# Mutational analysis of a minibinder against a ketosteroid isomerase-like protein

The target was a ketosteroid isomerase-like protein from Pseudonocardiaceae: MSRHQQIIRTYTSGFATCDLARILSCVSDDLVWEFNGQQVGQGKAAFEEQMARDLASGAAEVTIERFVEQGDAVVALNRGRFVPHGESEGMPFVSAEAYTFVDDKISRIQTFQPMN

The starting design was a 73-residue minibinder: EEEEEEEEEVEEELSEWLGSIMLDGVKVMAEVIEGDDLRELVLLFAEISGGEDPSPSEELVDRFVELVEERRR

Backbone model:
């Protein structure tokens, strides 16, 4: 497993344990992130604010089924469950997440999640 | 030109398998992933989007990848 793939596993694991510090440790200061083709935001400070809101809502238990990696780009193919805090059942989801790296930090995250 | 029109037809057909969101994802990733890895990505996006039955044809996927790479992102 490549170093970039190990970083993605560390990053992803933070959502299951609601570990904001772990998530932030994996990303660059100039991170840009997108959801389904739309830029959500840019910059680590804005990302921290968004991740804090997301983790306050619940945990995401993610299994990475496959990586496709070429150069500085890694795509993770995910299946998971989002479990709102205080609930025993989660909402299943699948997604593809593309990560672009600069100096072993994630500098761009592009999430593609079917909404059917 | 001719290839742009063919690309639209191929993309419309492929979107029946992937949906528009995942097709857009494949097109974005085609800027940095190419060749056999890109082909694999298209098939896996289809699997995630539509379950398991049926998959897009190998010919359709190959033609999409070829057209995208010819365009030079």
């Amino acid at each position: 497993m490549s170093r970039h793939q190990q970083i993605i596993r560390t990053y992803t694991s933070g959502f299951a344990t609601c570990d904001l510090a772990r998530i932030l440790s994996c990303v660059s200061d100039d991170l840009v992130w997108e959801f389904n083709g739309q830029q959500v935001g840019q910059g680590k400070a804005a990302f921290e604010e968004q991740m804090a809101r997301d983790l306050a809502s619940g945990a995401a238990e993610v299994t990475i089924e496959r990586f496709v990696e070429q150069g500085d780009a890694v795509v993770a193919l995910n299946r998971g469950r989002f479990v709102p805090h205080g609930e025993s059942e989660g909402m299943p989801f699948v997604s593809a997440e593309a990560y672009t790296f600069v100096d072993d930090k994630i500098s761009r995250i592009q999430t593609f999640q079917p909404m059917n | 030109e001719e290839e742009e029109e063919e690309e639209e037809e191929v993309e419309e057909e492929l979107s029946e398998w992937l949906g528009s969101i995942m097709l857009d994802g494949v097109k974005v990733m085609a800027e940095v992933i190419e060749g056999d890895d890109l082909r694999e990505l298209v098939l896996l996006f289809a699997e995630i989007s539509g379950g398991e039955d049926p998959s897009p044809s190998e010919e359709l996927v190959d033609r999409f990848v070829e057209l995208v790479e010819e365009r030079r992102r």

The site lay mainly on the target's strands, where hydrophobic Val75, Leu77, Val94, Ala96, Ala98 and Phe112 were flanked by polar Arg66 and Gln70 and by the loop residues Asn36 and Pro114. The binder met this surface with its second and third helices and the loop between them.

All structures and binding effects described here were computed, and none was measured in the laboratory. Every mutation was in the binder, and each mutant was built from and compared with the working design, the best sequence up to that point.

## p.Gly25Ala, p.Asp37Asn and p.Leu41Tyr

With p.Gly25Ala, p.Asp37Asn and p.Leu41Tyr, the binder was predicted to rank far below the starting design, which was retained. In helix 2, Gly25 had grazed target Phe112; in helix 3, Asp37 had hydrogen-bonded to target Gln70 and Leu41 had rested on target Val75. The mutant could not be placed reliably. Added bulk at 25 or 41 may have crowded the interface, but no cause was isolated.

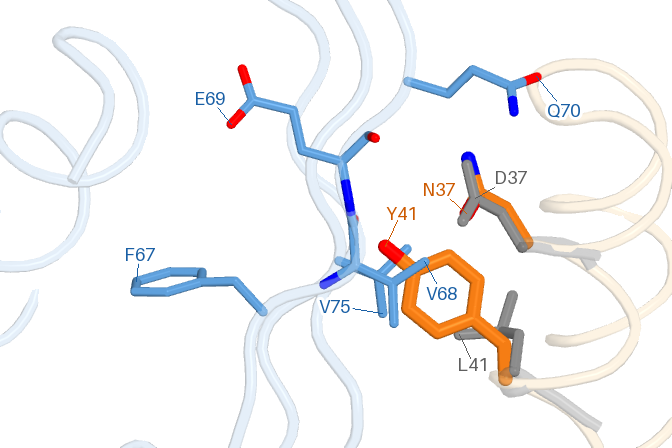
Mutations p.Leu41Tyr and p.Asp37Asn overlaid on the earlier pose near target Val68, Gln70 and Val75, with old side chains gray, new ones orange and target residues blue. Only one of the repeated predictions is pictured each time, with dashes for its possible hydrogen bonds; some don't hold up in repeat predictions, and the text doesn't count them.

## p.Val32Leu

Once p.Val32Leu was in the sequence, predicted affinity was higher, and this mutant became the working design. Val32, in helix 2, had reached only target Ala73, whereas leucine also reached target Val75. The extra carbon probably buried more of this hydrophobic patch.

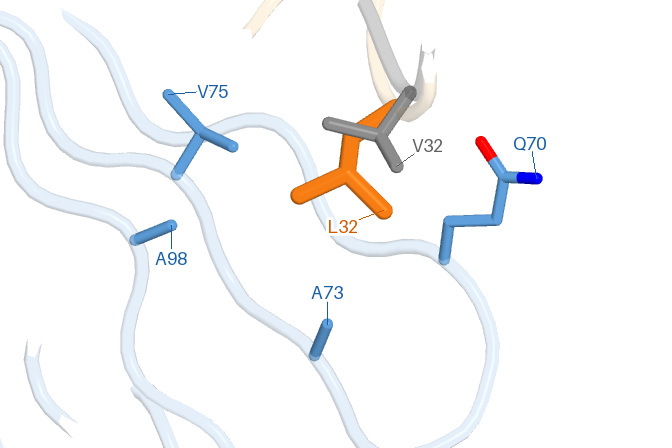
Mutation p.Val32Leu beside target Ala73 and Val75.

## p.Met29Phe and p.Ile33Phe

Together, p.Met29Phe and p.Ile33Phe made the binder looser in the prediction, and neither was kept. In the loop, Phe33 extended isoleucine's contacts with target Val68 and Val75 to Glu69, Gln70 and Ala73. In helix 2, however, Phe29 held only target Val75 and Ala96, giving up methionine's contacts with Glu97, Ala98 and Phe112. The binder moved, and its Asp37 lost a salt bridge to target Arg66. The rings apparently fitted poorly in this background.

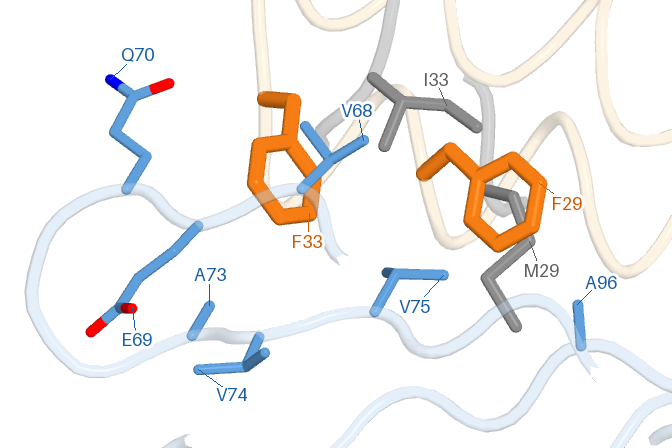
Mutations p.Met29Phe and p.Ile33Phe among target Val68, Gln70, Val75 and Ala96.

## p.Asp36His, p.Glu40Ser and p.Leu44Arg

It seemed from the model that p.Asp36His, p.Glu40Ser and p.Leu44Arg, all in helix 3, left affinity much lower, and they were discarded. Position 36 made no persistent contact in either form, and Ser40 only skimmed target Arg66, against which glutamate had lain. Arg44 formed a salt bridge with target Glu65 but lost leucine's contact with target Val94 and lay against the like-charged Arg66. The new ion pair presumably could not offset these costs.

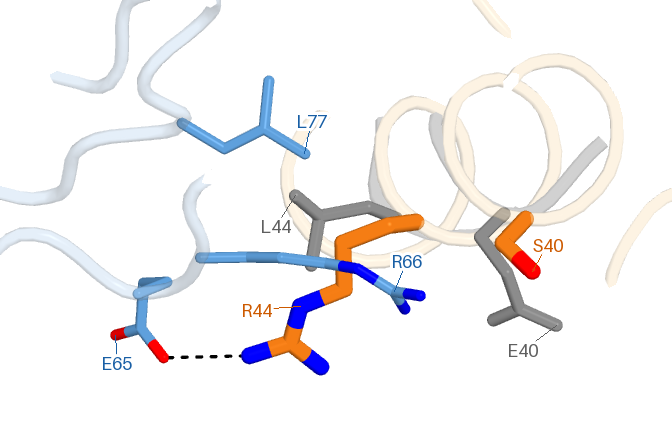
Mutations p.Leu44Arg and p.Glu40Ser near target Glu65, Arg66 and Leu77.

## p.Asp37Ala and p.Ser49Glu

For this binder, p.Asp37Ala with p.Ser49Glu was predicted to hinder binding, so the working design stood. Ala37 forfeited the salt bridge to target Arg66 and most of the contact with target Val68. Glu49, like the serine it replaced in helix 3, merely brushed target Pro114 and Asn116. An interaction had thus been removed with no visible compensation.

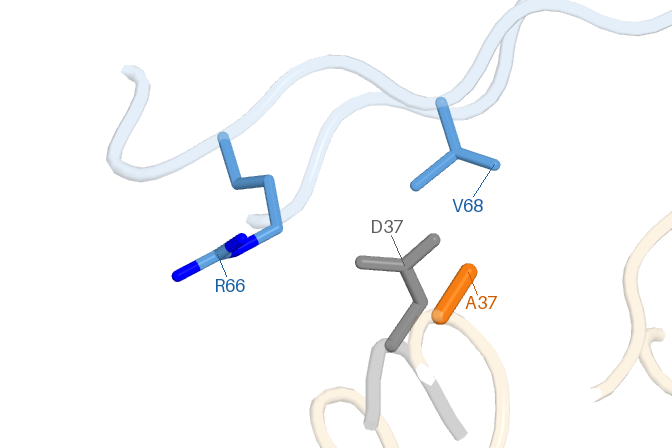
Mutation p.Asp37Ala next to target Arg66 and Val68.

## p.Glu31Leu and p.Ile48Tyr

The computed effect of p.Glu31Leu and p.Ile48Tyr was to lower affinity sharply, and both were dropped. Glu31, in helix 2, had no lasting target contact, while Ile48, in helix 3, had sat against target Val94 and Pro114. No dependable binding arrangement emerged, so neither the tyrosine nor the loss of a surface charge could be singled out.

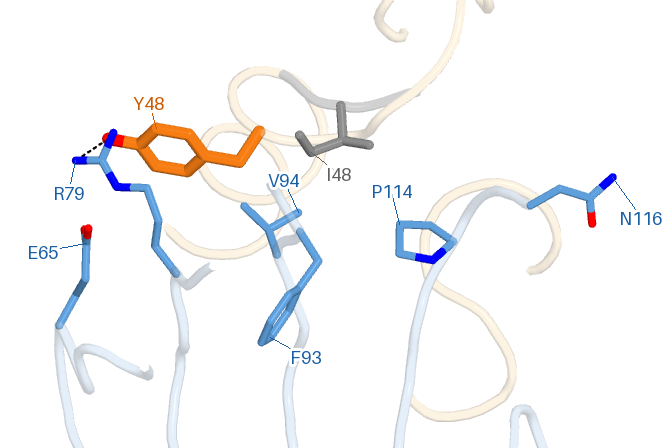
Mutation p.Ile48Tyr near target Arg79, Val94 and Pro114.

## p.Asp36Gln, p.Leu44Tyr and p.Ile48Val

With p.Asp36Gln, p.Leu44Tyr and p.Ile48Val, the predicted rank fell far below that of the working design, which was kept. Position 36 again stayed clear of the target. Tyr44 hydrogen-bonded to target Glu65 and retained Leu77 but lost Val94. The shorter Val48 left target Pro114 and only grazed Arg79 and Val94. The binder settled differently, gaining hydrogen bonds to target Gln70 that probably could not replace the hydrophobic cover around Val94.

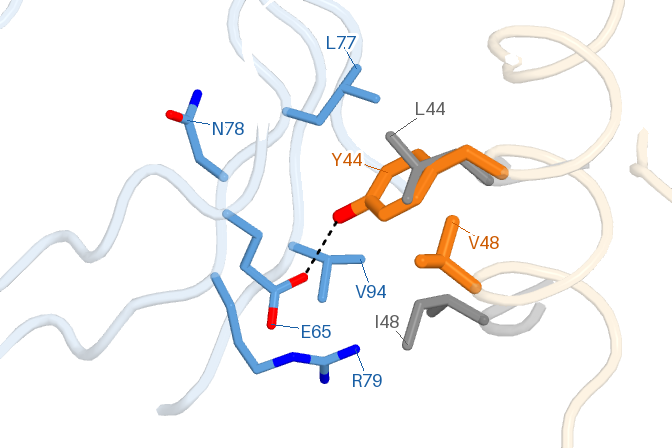
Mutations p.Leu44Tyr and p.Ile48Val beside target Glu65, Leu77, Arg79 and Val94.

## p.Asp37Ala and p.Ile48Phe

Once p.Asp37Ala and p.Ile48Phe were in place, modelled affinity was higher, and both entered the working design. Phe48 kept target Val94 and Pro114 and added Pro92, Phe93 and Asn116. Ala37 still touched target Arg66, while binder Glu40 took over the salt bridge, though it also approached the like-charged target Glu65. The ring's broader contact was a plausible source of the gain, but it was not tested alone.

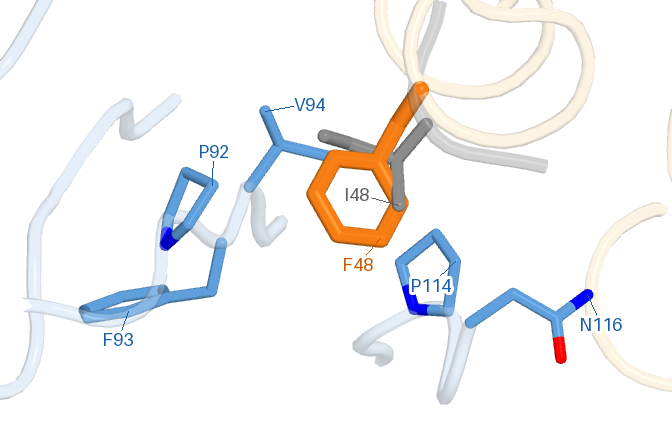
Mutation p.Ile48Phe among target Pro92, Phe93, Val94, Pro114 and Asn116.

## p.Ile21Thr

The p.Ile21Thr mutation made the binder neither appreciably tighter nor looser in the prediction, and it was not adopted. Threonine, branched like isoleucine but smaller and more polar, preserved the contact between helix 2 and target Asn36. This contact apparently did not require a wholly hydrophobic residue.

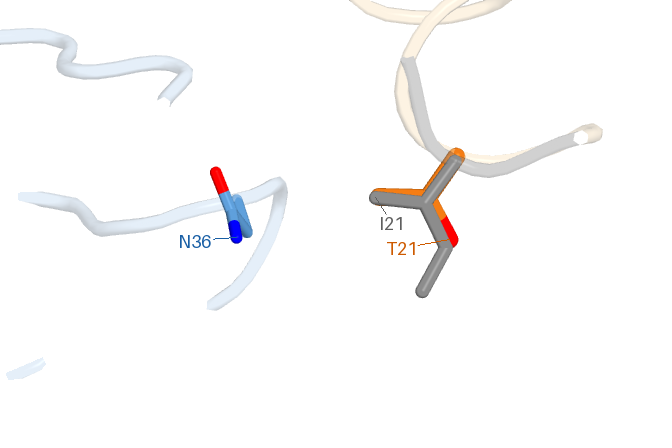
Mutation p.Ile21Thr beside target Asn36.

## p.Ile33Phe and p.Glu34Ser

The calculations suggested that p.Ile33Phe and p.Glu34Ser left affinity much lower, and the pair was set aside. Phe33 again spread beyond target Val68 and Val75, and Ser34 made hydrogen bonds to target Gln70 that glutamate had not. However, the binder was displaced: its Met29 left target Ala96 and Glu97, and its Met22 left target Gln113. Gains in the loop may have come at the expense of helix 2.

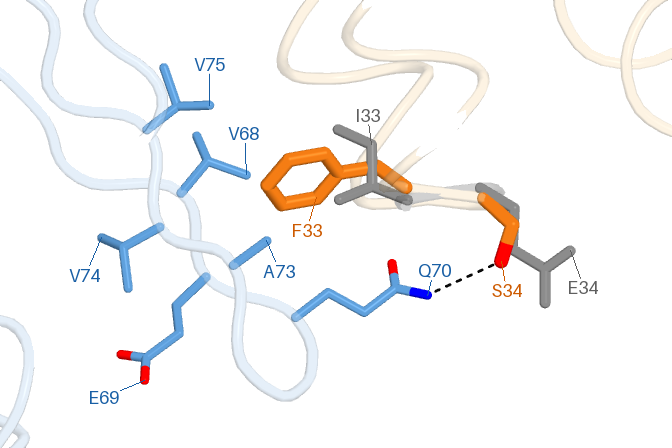
Mutations p.Ile33Phe and p.Glu34Ser near target Val68, Gln70, Ala73 and Val75.

## p.Met22Leu and p.Met29Phe

For this binder, p.Met22Leu with p.Met29Phe was expected to hinder binding severely, and neither was carried forward. Phe29 kept methionine's contacts and added target Phe112, but Leu22, also in helix 2, lost target Phe112 and Gln113 and held only Pro114. As the binder repositioned, its Ile33 left target Val75. Leucine may have lacked methionine's reach, although the ring could also have forced the movement.

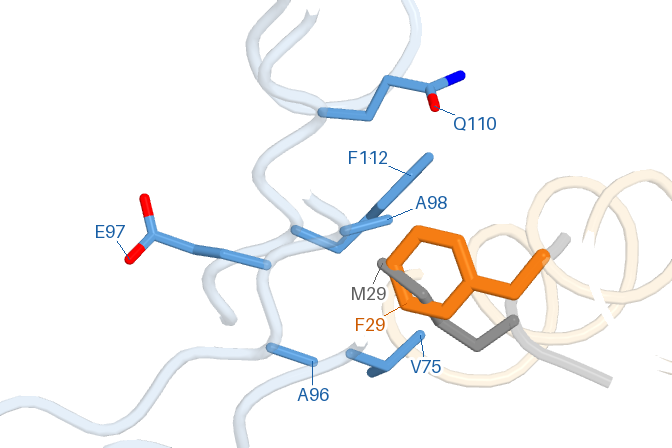
Mutation p.Met29Phe against target Val75, Ala96, Ala98 and Phe112.

## p.Met29Phe, p.Ile33Phe and p.Phe45Met

The computed effect of p.Met29Phe, p.Ile33Phe and p.Phe45Met was to raise affinity, and all three joined the working design. Phe29 added target Gln110 and Phe112 to methionine's contacts, and Phe33 added target Glu69, Gln70 and Ala73. In helix 3, Phe45 had covered target Val94, Ser95, Ala96, Phe112 and Pro114, whereas Met45 only brushed Leu77 and Ala96. The binder adopted a new orientation, carrying its Ile21 from target Asn36 to Phe112, Gln113 and Pro114.

The same two rings had earlier lowered predicted affinity. Removing the ring at 45 may have made room for them, although Ala37 and Phe48 had also been introduced in the meantime.

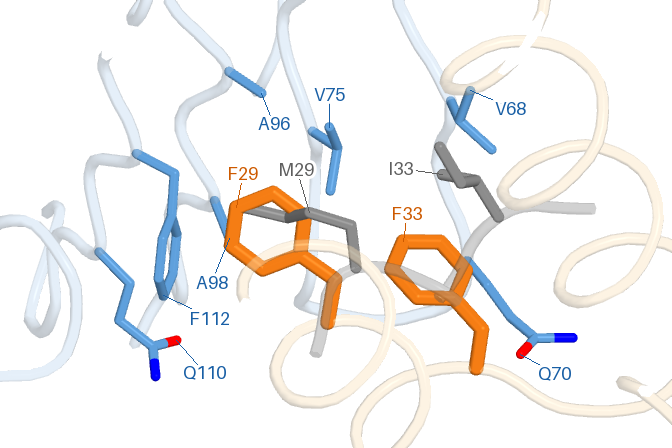
Mutations p.Met29Phe and p.Ile33Phe among target Val68, Gln70, Val75, Ala98 and Phe112.

## p.Gly25Phe, p.Val28Trp and p.Phe29Leu

With p.Gly25Phe, p.Val28Trp and p.Phe29Leu, the binder was predicted to rank far below the working design, which remained unchanged. Leu29 retained only target Val75, while Phe25 took over target Ala96, Ala98 and Phe112. Trp28 exchanged valine's contact with target Phe112 for Arg108 and Gln110. Binder Ile21 also lost target Gln113 and Pro114, suggesting that the redistributed bulk had unseated helix 2.

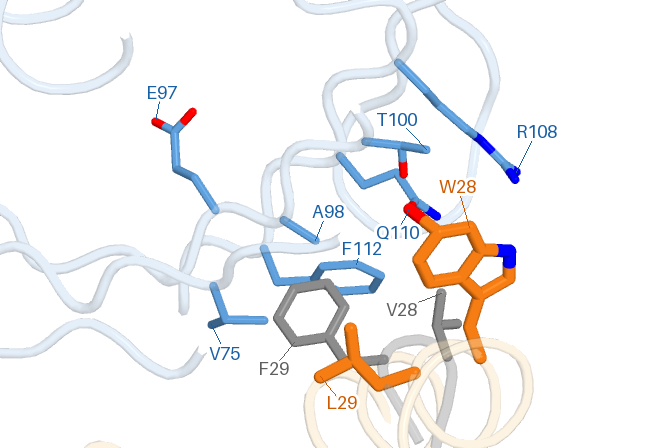
Mutations p.Phe29Leu and p.Val28Trp near target Val75, Arg108, Gln110 and Phe112.

## p.Ala37Asp and p.Leu44Val

Once p.Ala37Asp and p.Leu44Val were introduced, predicted affinity was essentially unchanged, and the working design was retained. Asp37 added a hydrogen bond to target Gln70, which alanine had simply touched, and Val44 kept target Arg66 while gaining Val68. A hydrogen bond that merely replaces bonds to water often contributes little, which may have applied here.

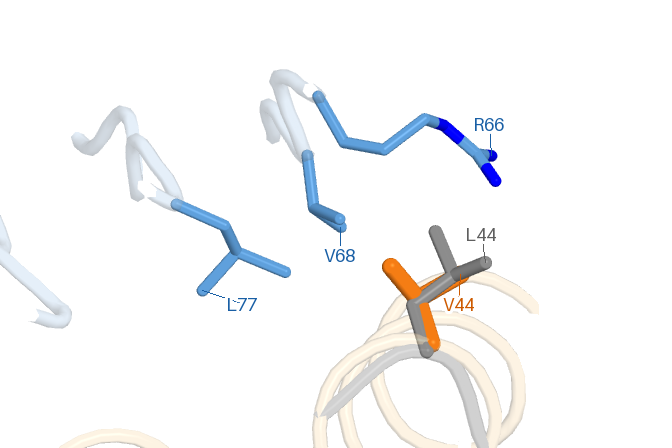
Mutation p.Leu44Val beside target Arg66, Val68 and Leu77.

## p.Met22Ser and p.Leu44Glu

In the model, p.Met22Ser and p.Leu44Glu made the binder much looser, and both were rejected. Met22 had lain against target Ser95, Ala96 and Pro114, all of which were beyond the reach of serine. Glu44 turned leucine's contact with target Arg66 into a salt bridge and also met target Val68. The lost methionine surface probably outweighed the ion pair, though placing a charge beside valine may also have been costly.

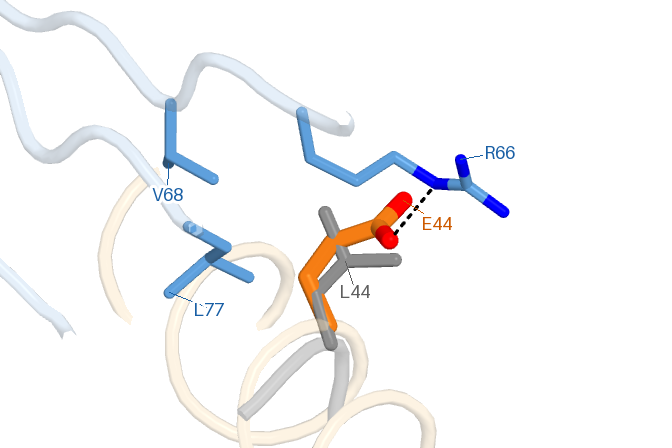
Mutation p.Leu44Glu near target Arg66, Val68 and Leu77.

## p.Ile21Thr and p.Arg72Lys

It appeared that p.Ile21Thr and p.Arg72Lys left predicted affinity higher, and this mutant became the working design. Thr21 touched the same target residues as isoleucine, namely Phe112, Gln113 and Pro114, and position 72, in helix 4, stayed away from the target. Binder Leu41 gained target Val68, but it had also done so in mutants that did not improve. The contacts therefore did not explain the result.

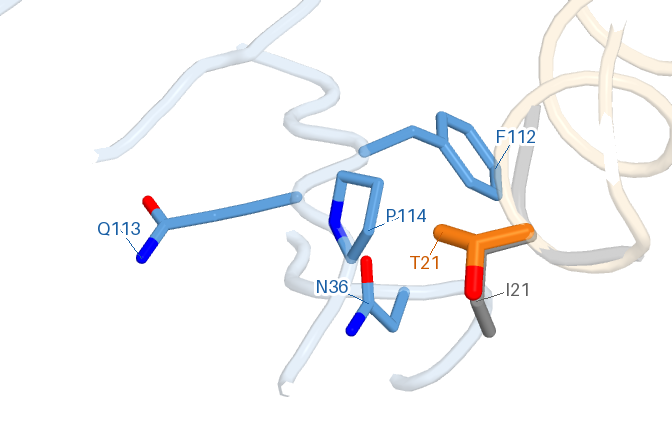
Mutation p.Ile21Thr with target Asn36, Phe112, Gln113 and Pro114.

## p.Glu34Ser

For this binder, p.Glu34Ser was predicted to be roughly binding-neutral, and Glu34 was kept. Both residues hydrogen-bonded to target Gln70 through the backbone, which probably explained why the side chain mattered little.

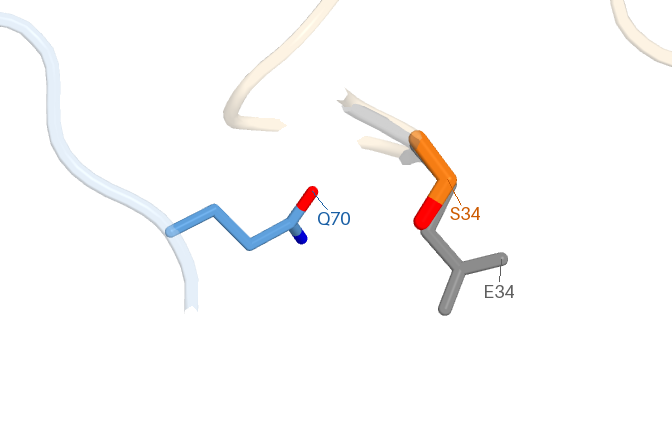
Mutation p.Glu34Ser beside target Gln70.

## The resulting design

The best design overall carried p.Ile21Thr, p.Met29Phe, p.Val32Leu, p.Ile33Phe, p.Asp37Ala, p.Phe45Met, p.Ile48Phe and p.Arg72Lys. It was predicted to bind far better than the starting design, with a confidently modelled interface.

Its sequence was: EEEEEEEEEVEEELSEWLGSTMLDGVKVFAELFEGDALRELVLLMAEFSGGEDPSPSEELVDRFVELVEERKR

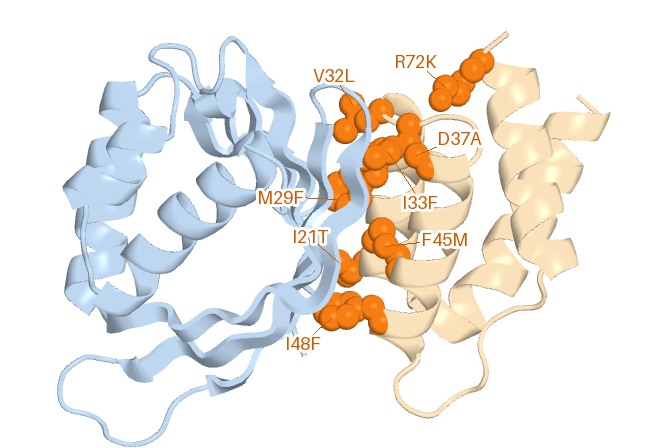
The final complex, with the target pale blue, the binder pale orange and side chains that differ from the start shown as orange spheres.

## What the target required of a binder

The predictions favored broad hydrophobic coverage of the target's strands. Binder Phe29 spanned target Val75, Ala96, Ala98 and Phe112, while Phe33 covered target Val68, Gln70, Ala73 and Val75; these rings were favored only in a design that also had the flexible Met45. Binder Phe48 finished against target Leu77, Arg79 and Val94, and the long Met22 reached target Ser95, Ala96 and Pro114. Aliphatic residues completed the surface, with binder Val28 on target Phe112, Leu32 on target Ala73, and Leu41 on target Val68 and Val75.

The periphery was more permissive. The binder tolerated threonine or isoleucine at 21, glutamate or serine at 34, and either Ala37 with Leu44 or Asp37 with Val44.

The predictions disfavored mutants that shortened Met22, enlarged Gly25, placed tyrosine or valine at 48, or placed arginine, glutamate or tyrosine at 44, although each of these was tested only alongside other mutations. Above all, they argued against trading hydrophobic contact for new salt bridges or hydrogen bonds, and against judging an aromatic residue apart from its neighbors.